The surface this binder covers on its target, a CheC domain protein from Peptoclostridium, is made of helices and adjoining loops, rich in methionine and edged with acidic side chains. The minibinder, 63 residues long, lays two helices against it. All structures and binding effects here are computed, and none has been measured.

Target sequence: MEYIDSFVEAGSQILTSMAQLECNMREPYFIDNELNAENVVIMVGVTGELKGHAMLSMNEGLAKGIASKMMMGMPVETLDDMAKSALSELTNMVMGTTATKLEGKGLSIDITPPSLMTGERLSVSNDAIKTVCIPIETDLGDINFNVSIKNK

Starting binder: EIEEIFKLRFKTALRFFFRFLRKLYRAIEEFRKNGSGKAKKEVKELYEKAYALLKRIIEKLKQ

Computed backbone of the complex, before any changes:
Amino acid sequence: MEYIDSFVEAGSQILTSMAQLECNMREPYFIDNELNAENVVIMVGVTGELKGHAMLSMNEGLAKGIASKMMMGMPVETLDDMAKSALSELTNMVMGTTATKLEGKGLSIDITPPSLMTGERLSVSNDAIKTVCIPIETDLGDINFNVSIKNK
Amino acid sequence: EIEEIFKLRFKTALRFFFRFLRKLYRAIEEFRKNGSGKAKKEVKELYEKAYALLKRIIEKLKQ
């Protein structure tokens, strides 16, 4: 996936700067099958010269830790509406930065408002679009940044 | 670059503080109209969260 570096760079930049995570971005790889997500998934649609969606997937504990970081370290005991809003805001920053980097490479995209999903056995399937998984190891746990996009 | 990151963190935290205040205002109005124990508990909880966040924001400004 030619443009995957823009996603990797944006993810690293925003997770480090805004969520204050120590990130080790692992080698991206293709997913052939249905994606088995963690307990918390934030999904964003991608339109324009690229089409599809991107998502962040993590366990609930990590999600609460991120929300706390976004709120200056205020304890987050439950994934309530405010914590969910913090995760959506972070995801918007990641995707907005991705869009800016792609624009610098001559690709124009638009992003949709994020959708946040929670559950114990979340499964995401994509018809006809291969997904690239960007594994992100952080000091608070692992995040999967999954990108399911193709040229328009 | 570093100054812009701190500014963005501050703006983000401040937006959450105002969201807590909006929820608090609505809870106070519900308590005023209905007087319920649930509404009273919600007012207390939202006040405490808003105060805690504001206190953290102010502490960061002193650094």

Every mutation is in the binder, and each variant is built on and compared with the best design so far, initially the starting one.

Are R9T, R15Y, F16L and R56F together beneficial, detrimental or neutral?

Result: Detrimental, by prediction. On the binder's first helix, Thr9 loses arginine's hydrogen bond to the target's Ser17 backbone and its contact with Gln20. Tyr15 cannot keep the salt bridge to target Glu89, and Leu16 no longer reaches target Met71 or Met82. On the second helix, Phe56 adds contact with target Pro75 but gives up hydrogen bonds to the loop backbone. These losses probably outweigh the added packing.

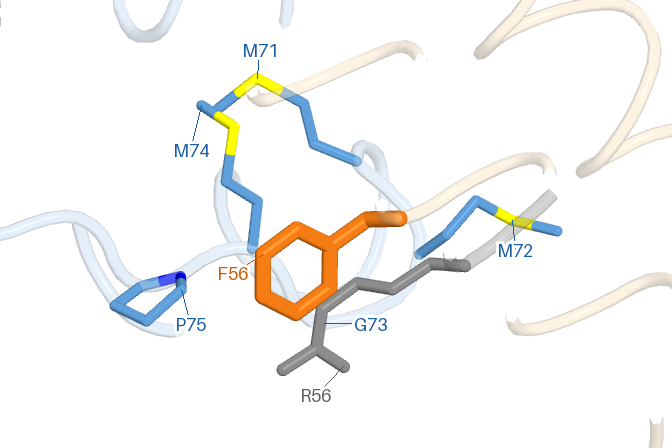
R56F, with the old side chain in gray, the new in orange and target residues Met71 to Pro75 in blue. These views use one predicted model apiece and draw its polar contacts as dashes; the discussion ignores those that don't recur across predictions.

Should F20Y be avoided?

Result: No, it is predicted to boost binding, and it is carried forward. The ring, on the first helix, still lies against target Met74 and Met82, though contact with Met71 drops out in this model. Aromatic rings pair well with methionine, but no new hydrogen bond appears, and the contacts do not explain the gain.

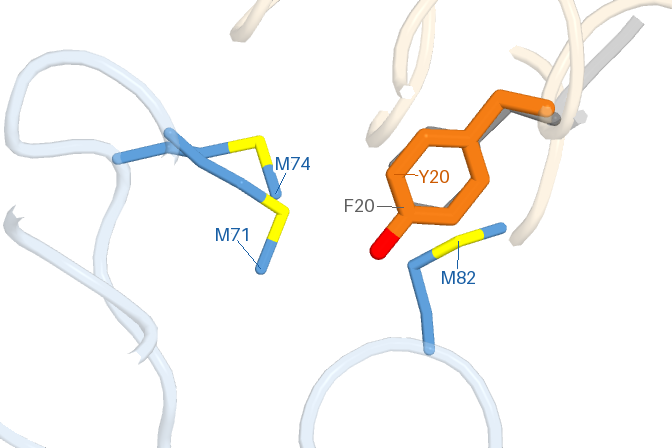
F20Y beside target Met71, Met74 and Met82.

Are A13E, R15H, R19F and A52V together expected to increase affinity?

Result: No, a large decrease is expected, and the model cannot place the binder reliably. The binder's Arg15 and Arg19 both pair with target Glu89 beforehand, and neither replacement carries a dependable positive charge. A13E also puts an acid where alanine meets target Met72, while A52V adds bulk beside target Met74. Any of these could contribute.

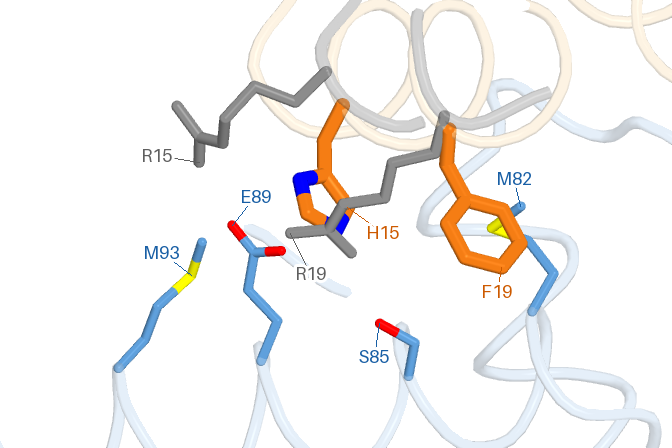
R19F and R15H laid onto the earlier pose, near target Met82, Ser85, Glu89 and Met93.

In the model, do R9K, A13K, Y20E and L53Y tighten or loosen the complex?

Result: They loosen the modelled complex greatly, leaving no trustworthy arrangement. The binder's Ala13, Tyr20 and Leu53 all rest on target methionines beforehand, so new charges at 13 and 20 and a larger ring at 53 may fit poorly. R9K also removes the arginine that hydrogen-bonds to the target's Ser17 backbone.

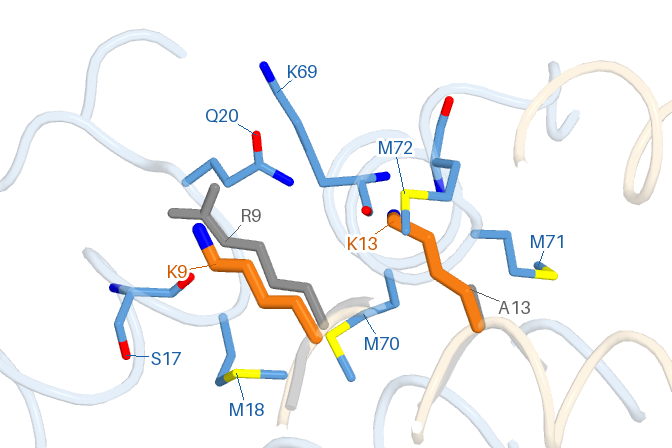
R9K and A13K laid onto the earlier pose, near target Ser17, Met18, Gln20 and Met72.

Suppose we introduce I5T, R9W, F16Q and A52T: what happens to binding?

Result: Predicted binding falls sharply, and the binder's position becomes uncertain. F16Q is a plausible cause, putting a polar amide where the ring sits among target Met71, Met82, Ser85, Ala86 and Glu89. However, the other mutations also alter residues that touch the target, at Ser17, Met18, Gln20 and Met74.

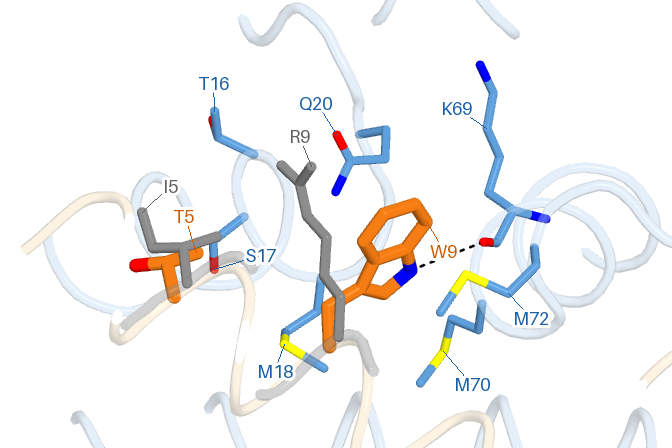
R9W and I5T near target Ser17, Met18, Gln20 and Met72.

What do L8E, A52S, R56H and K60A do to binding?

Result: They enhance predicted binding, and all are kept. Each retains its partners: Glu8 touches target Met18, Ser52 touches Met74, His56 lies along the Met72–Met74 loop and Ala60 meets Met72. The binder's Arg9 gains contact with target Met72 but loses its backbone hydrogen bond, and its Leu53 reaches target Met74. Shorter, less charged side chains at 56 and 60 may suit this nonpolar loop, though no single mutation can be credited.

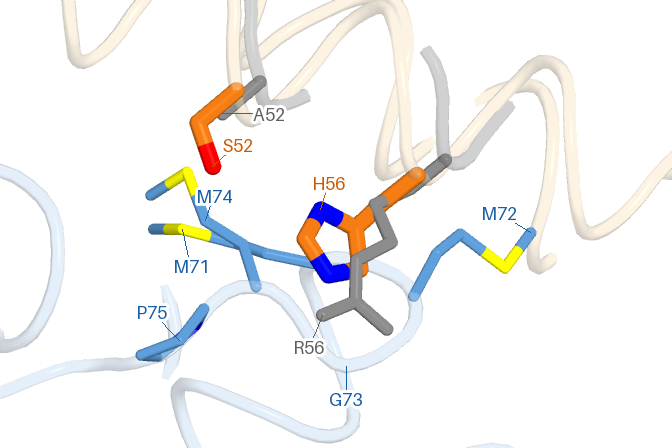
R56H and A52S along target residues Met71 to Pro75.

Which label fits R19E, E45K, L46Y and K49G: beneficial, detrimental or neutral?

Result: Beneficial in the prediction, so this becomes the best design so far. Positions 45 and 46 on the second helix go from no stable contact to polar pairing: Lys45 forms salt bridges with target Asp80 and Asp81, and Tyr46 hydrogen-bonds to Asp81. Glu19 keeps target Met82 but loses the hydrogen bond to Ser85, and Gly49, like the lysine it replaces, only grazes the target. The binder's Thr12 now touches target Met18 and Met93. Matching the acidic edge probably helps, although the mutations are not tested separately.

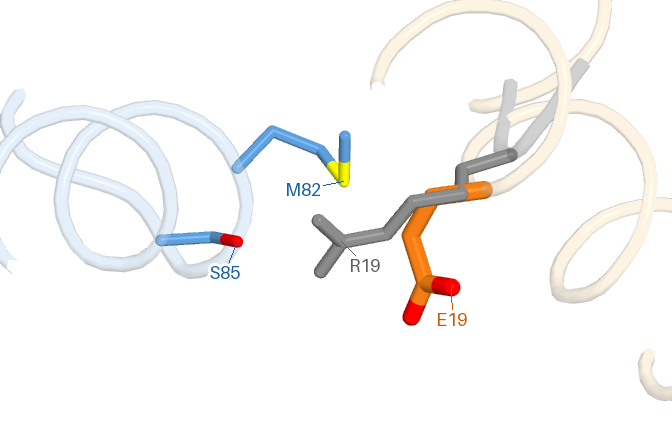
R19E beside target Met82 and Ser85.

Is K23H a mutation to avoid?

Result: Not necessarily; it is predicted to be about neutral, and it is not kept. Lys23, on the first helix, forms a salt bridge with target Asp81 and leans on Met82, whereas histidine only brushes them. Perhaps the binder's Lys45 and Tyr46 already satisfy that aspartate.

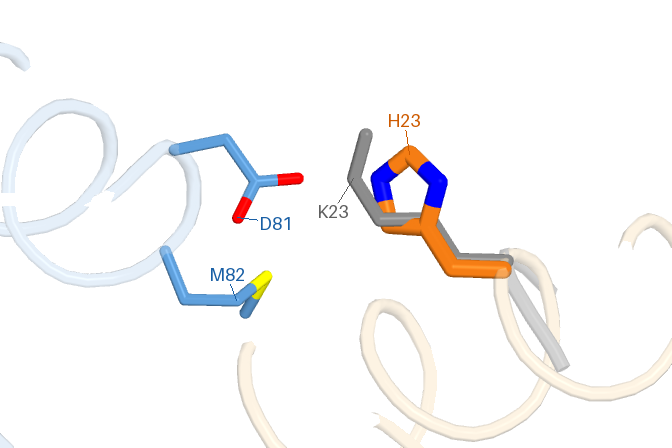
K23H beside target Asp81 and Met82.

Is R9T expected to increase the binder's affinity?

Result: No, a decrease is expected. Arginine stretches across target Met18, Gln20 and Met72, while threonine reaches only Met18, and the binder's Phe16 also loses target Met70. This lone mutation suggests that reach matters at position 9, and it may explain part of the first variant's loss.

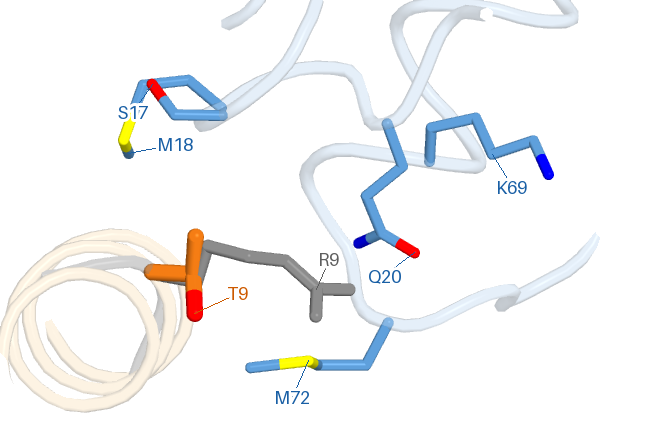
R9T near target Met18, Gln20 and Met72.

Does the modelled complex tighten or loosen with F6L, R15K, F16L and F17Y?

Result: Neither; predicted binding is about the same, and the variant is set aside. Lys15 preserves the salt bridge to target Glu89. Leu16 loses target Met70 and Glu89 but keeps Met71, Met82, Ser85 and Ala86, while binder positions 6 and 17 have little or no contact. Leucine thus seems tolerable at 16 here, though small gains elsewhere, including Arg9's restored backbone hydrogen bond, could mask a cost.

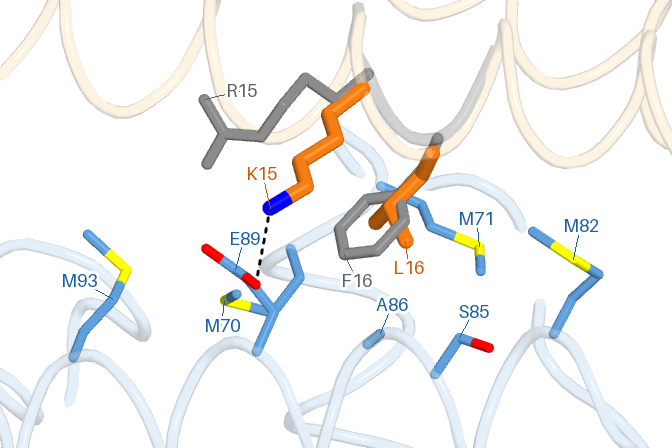
F16L and R15K near target Met70, Met71, Met82, Ser85, Ala86 and Glu89.

If E8R, A13S, F16I and I57A are introduced, what happens to binding?

Result: Predicted binding drops steeply. Ile16 keeps target Met70, Met71 and Ala86 but loses Met82, Ser85 and Glu89, so its branched shape may fill this site less well than phenylalanine or leucine. The other mutated positions keep their contacts, although the binder's Ala60 loses target Met72. Isoleucine is a suspect, but its effect is not isolated.

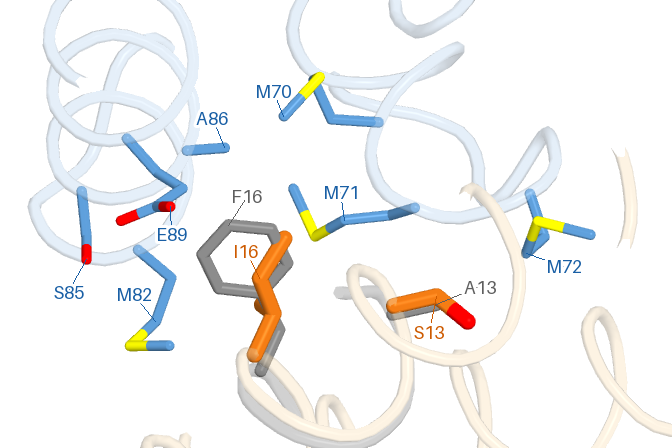
F16I and A13S near target Met70 to Met72, Met82, Ser85, Ala86 and Glu89.

How do F6Y, E8S, F10Y and S52T affect binding?

Result: They impair predicted binding. Ser8 only skims target Met18, where glutamate's longer chain rests, and Tyr6 loses a faint contact with target Met72. Tyr10 and Thr52 contact the target much as their predecessors do. The shorter side chain at 8 may matter, but these small changes explain the result only weakly.

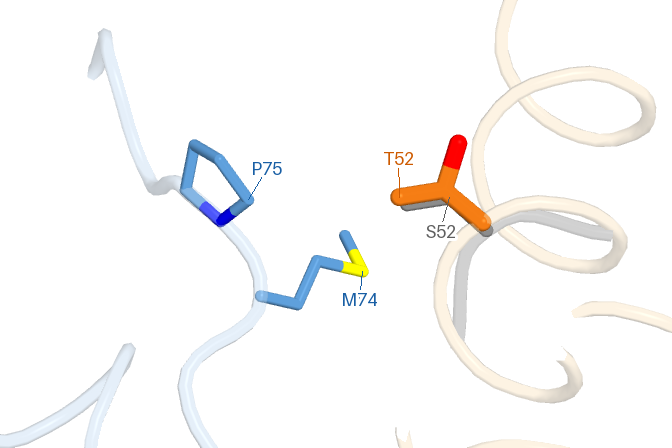
S52T beside target Met74 and Pro75.

Would you label R15K beneficial, detrimental or neutral?

Result: Neutral, as predicted, and Arg15 stays. Lysine makes the same salt bridge to target Glu89, suggesting that either long, positive side chain serves.

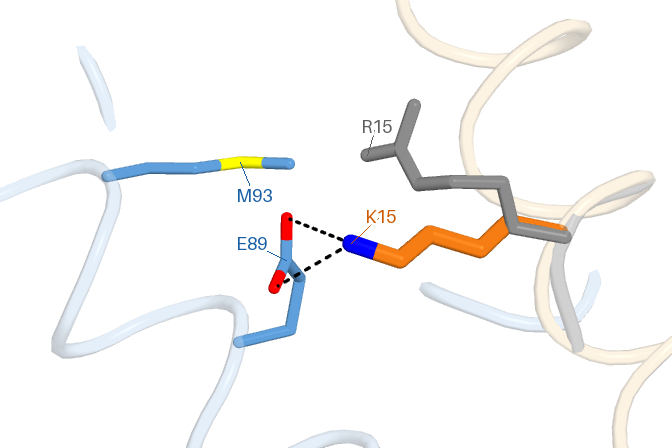
R15K near target Glu89 and Met93.

Should F17Y be avoided?

Result: Not necessarily; predicted binding barely moves, and the binder keeps Phe17. Neither ring makes lasting contact with the target, so the added hydroxyl has no evident partner there.

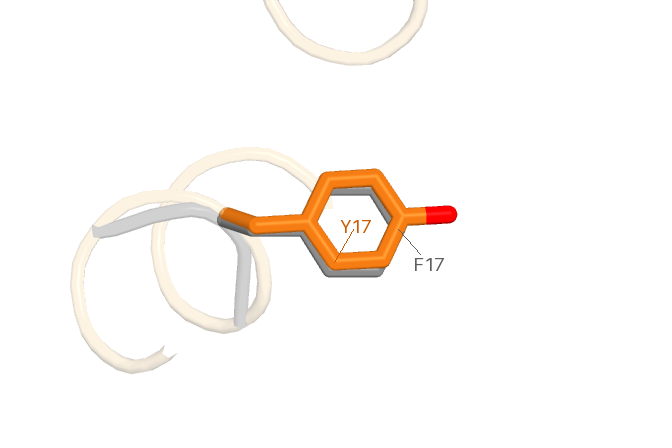
F17Y, with no target residue close enough to draw.

Is higher affinity expected from E8V, T12M, Y46K and S52F?

Result: No, much lower affinity is expected. Met12 trades target Met18 for Glu89 while keeping Met93, and the binder's Phe16 loses target Ser85 and Glu89. Val8 and Phe52 keep their methionine partners, and Lys46 turns the hydrogen bond with target Asp81 into a salt bridge. Extra bulk at 12 or 52 may unsettle neighbouring packing, since the binder's Tyr20 also loses the contact with target Met71 that it has by now regained.

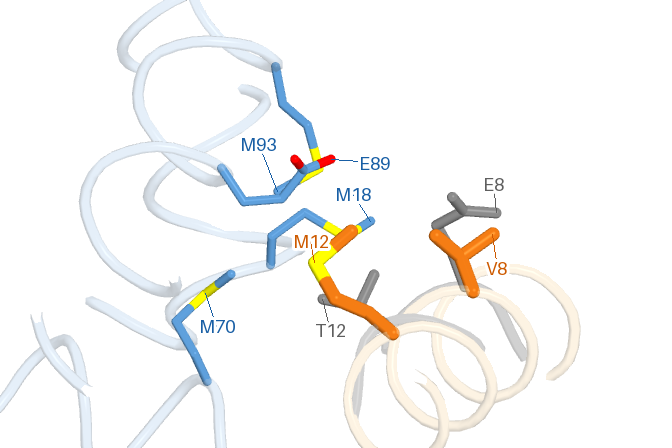
T12M and E8V near target Met18, Met70, Glu89 and Met93.

In the model, does G37E tighten or loosen the complex?

Result: Neither; the modelled complex is essentially unchanged, and Gly37 stays. This position, early in the binder's second helix, has no stable contact with the target as either residue.

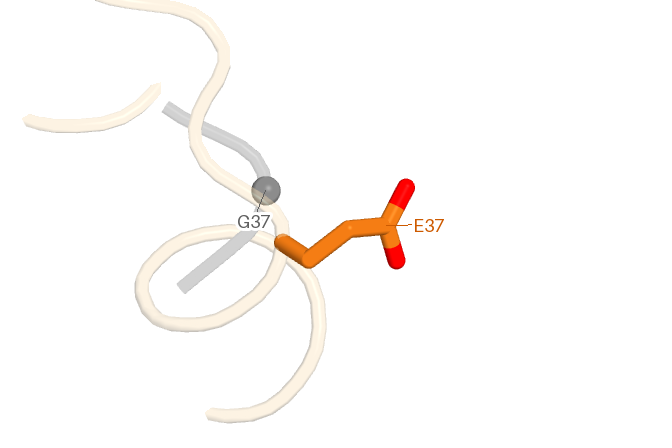
G37E, with no target residue near enough to show.

Suppose R9K, F16L, S52N and L53E are made together: what happens to binding?

Result: Predicted binding decreases greatly, and no reliable placement emerges. L53E puts a charge where leucine meets target Met71, a likely mismatch. R9K alters the side chain spanning target Met18, Gln20 and Met72, and S52N the one beside Met74. F16L also appears in a neutral variant, so it is unlikely to be the sole cause.

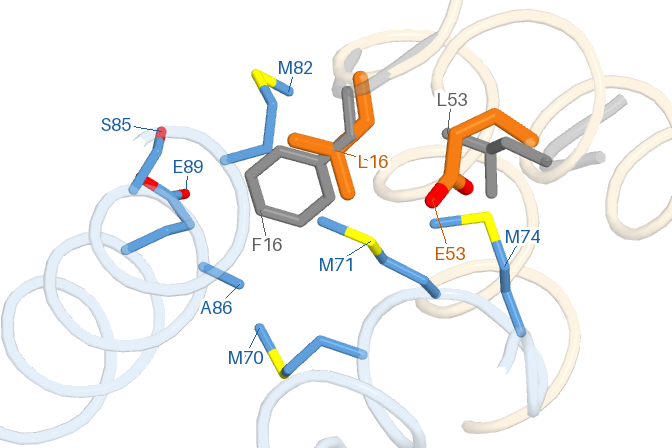
F16L and L53E laid onto the earlier pose, near target Met70, Met71, Met74 and Met82.

The best design overall carries L8E, R19E, F20Y, E45K, L46Y, K49G, A52S, R56H and K60A. It is predicted to bind far better than the starting design, with a confidently modelled interface.

Final binder: EIEEIFKERFKTALRFFFEYLRKLYRAIEEFRKNGSGKAKKEVKKYYEGAYSLLKHIIEALKQ

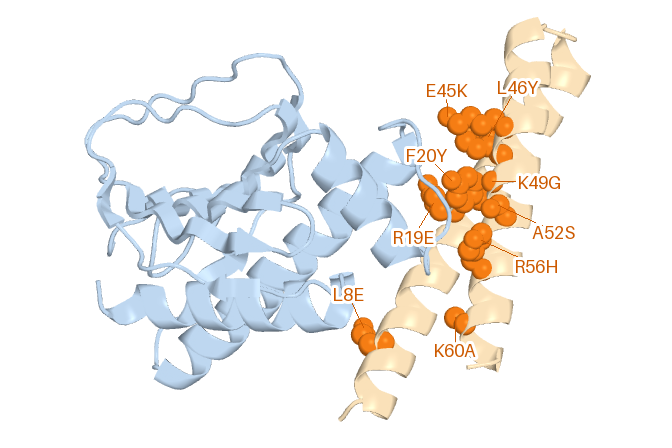
The final complex, with the target in pale blue, the binder in pale orange and the side chains that differ from the start as orange spheres.

The predictions favor a binder that covers the target's methionines with well-fitted side chains: phenylalanine, or possibly leucine, at 16, tyrosine at 20, leucine at 53, and a long arginine at 9 spanning target Met18, Gln20 and Met72. The best design keeps small residues at 12, 13, 52 and 60, with histidine at 56 along the loop. At the acidic edge, the predictions favor arginine or lysine at 15 for target Glu89 and, as part of a group, Lys45 and Tyr46 for target Asp80 and Asp81. Binder positions 17, 23 and 37 tolerate the substitutions tried.

Threonine at 9 is disfavored even alone. On weaker evidence from combined mutations, the predictions also argue against charge at 13, 20 or 53, glutamine or isoleucine at 16, loss of the positive charge at 15, and extra bulk at 12 or 52.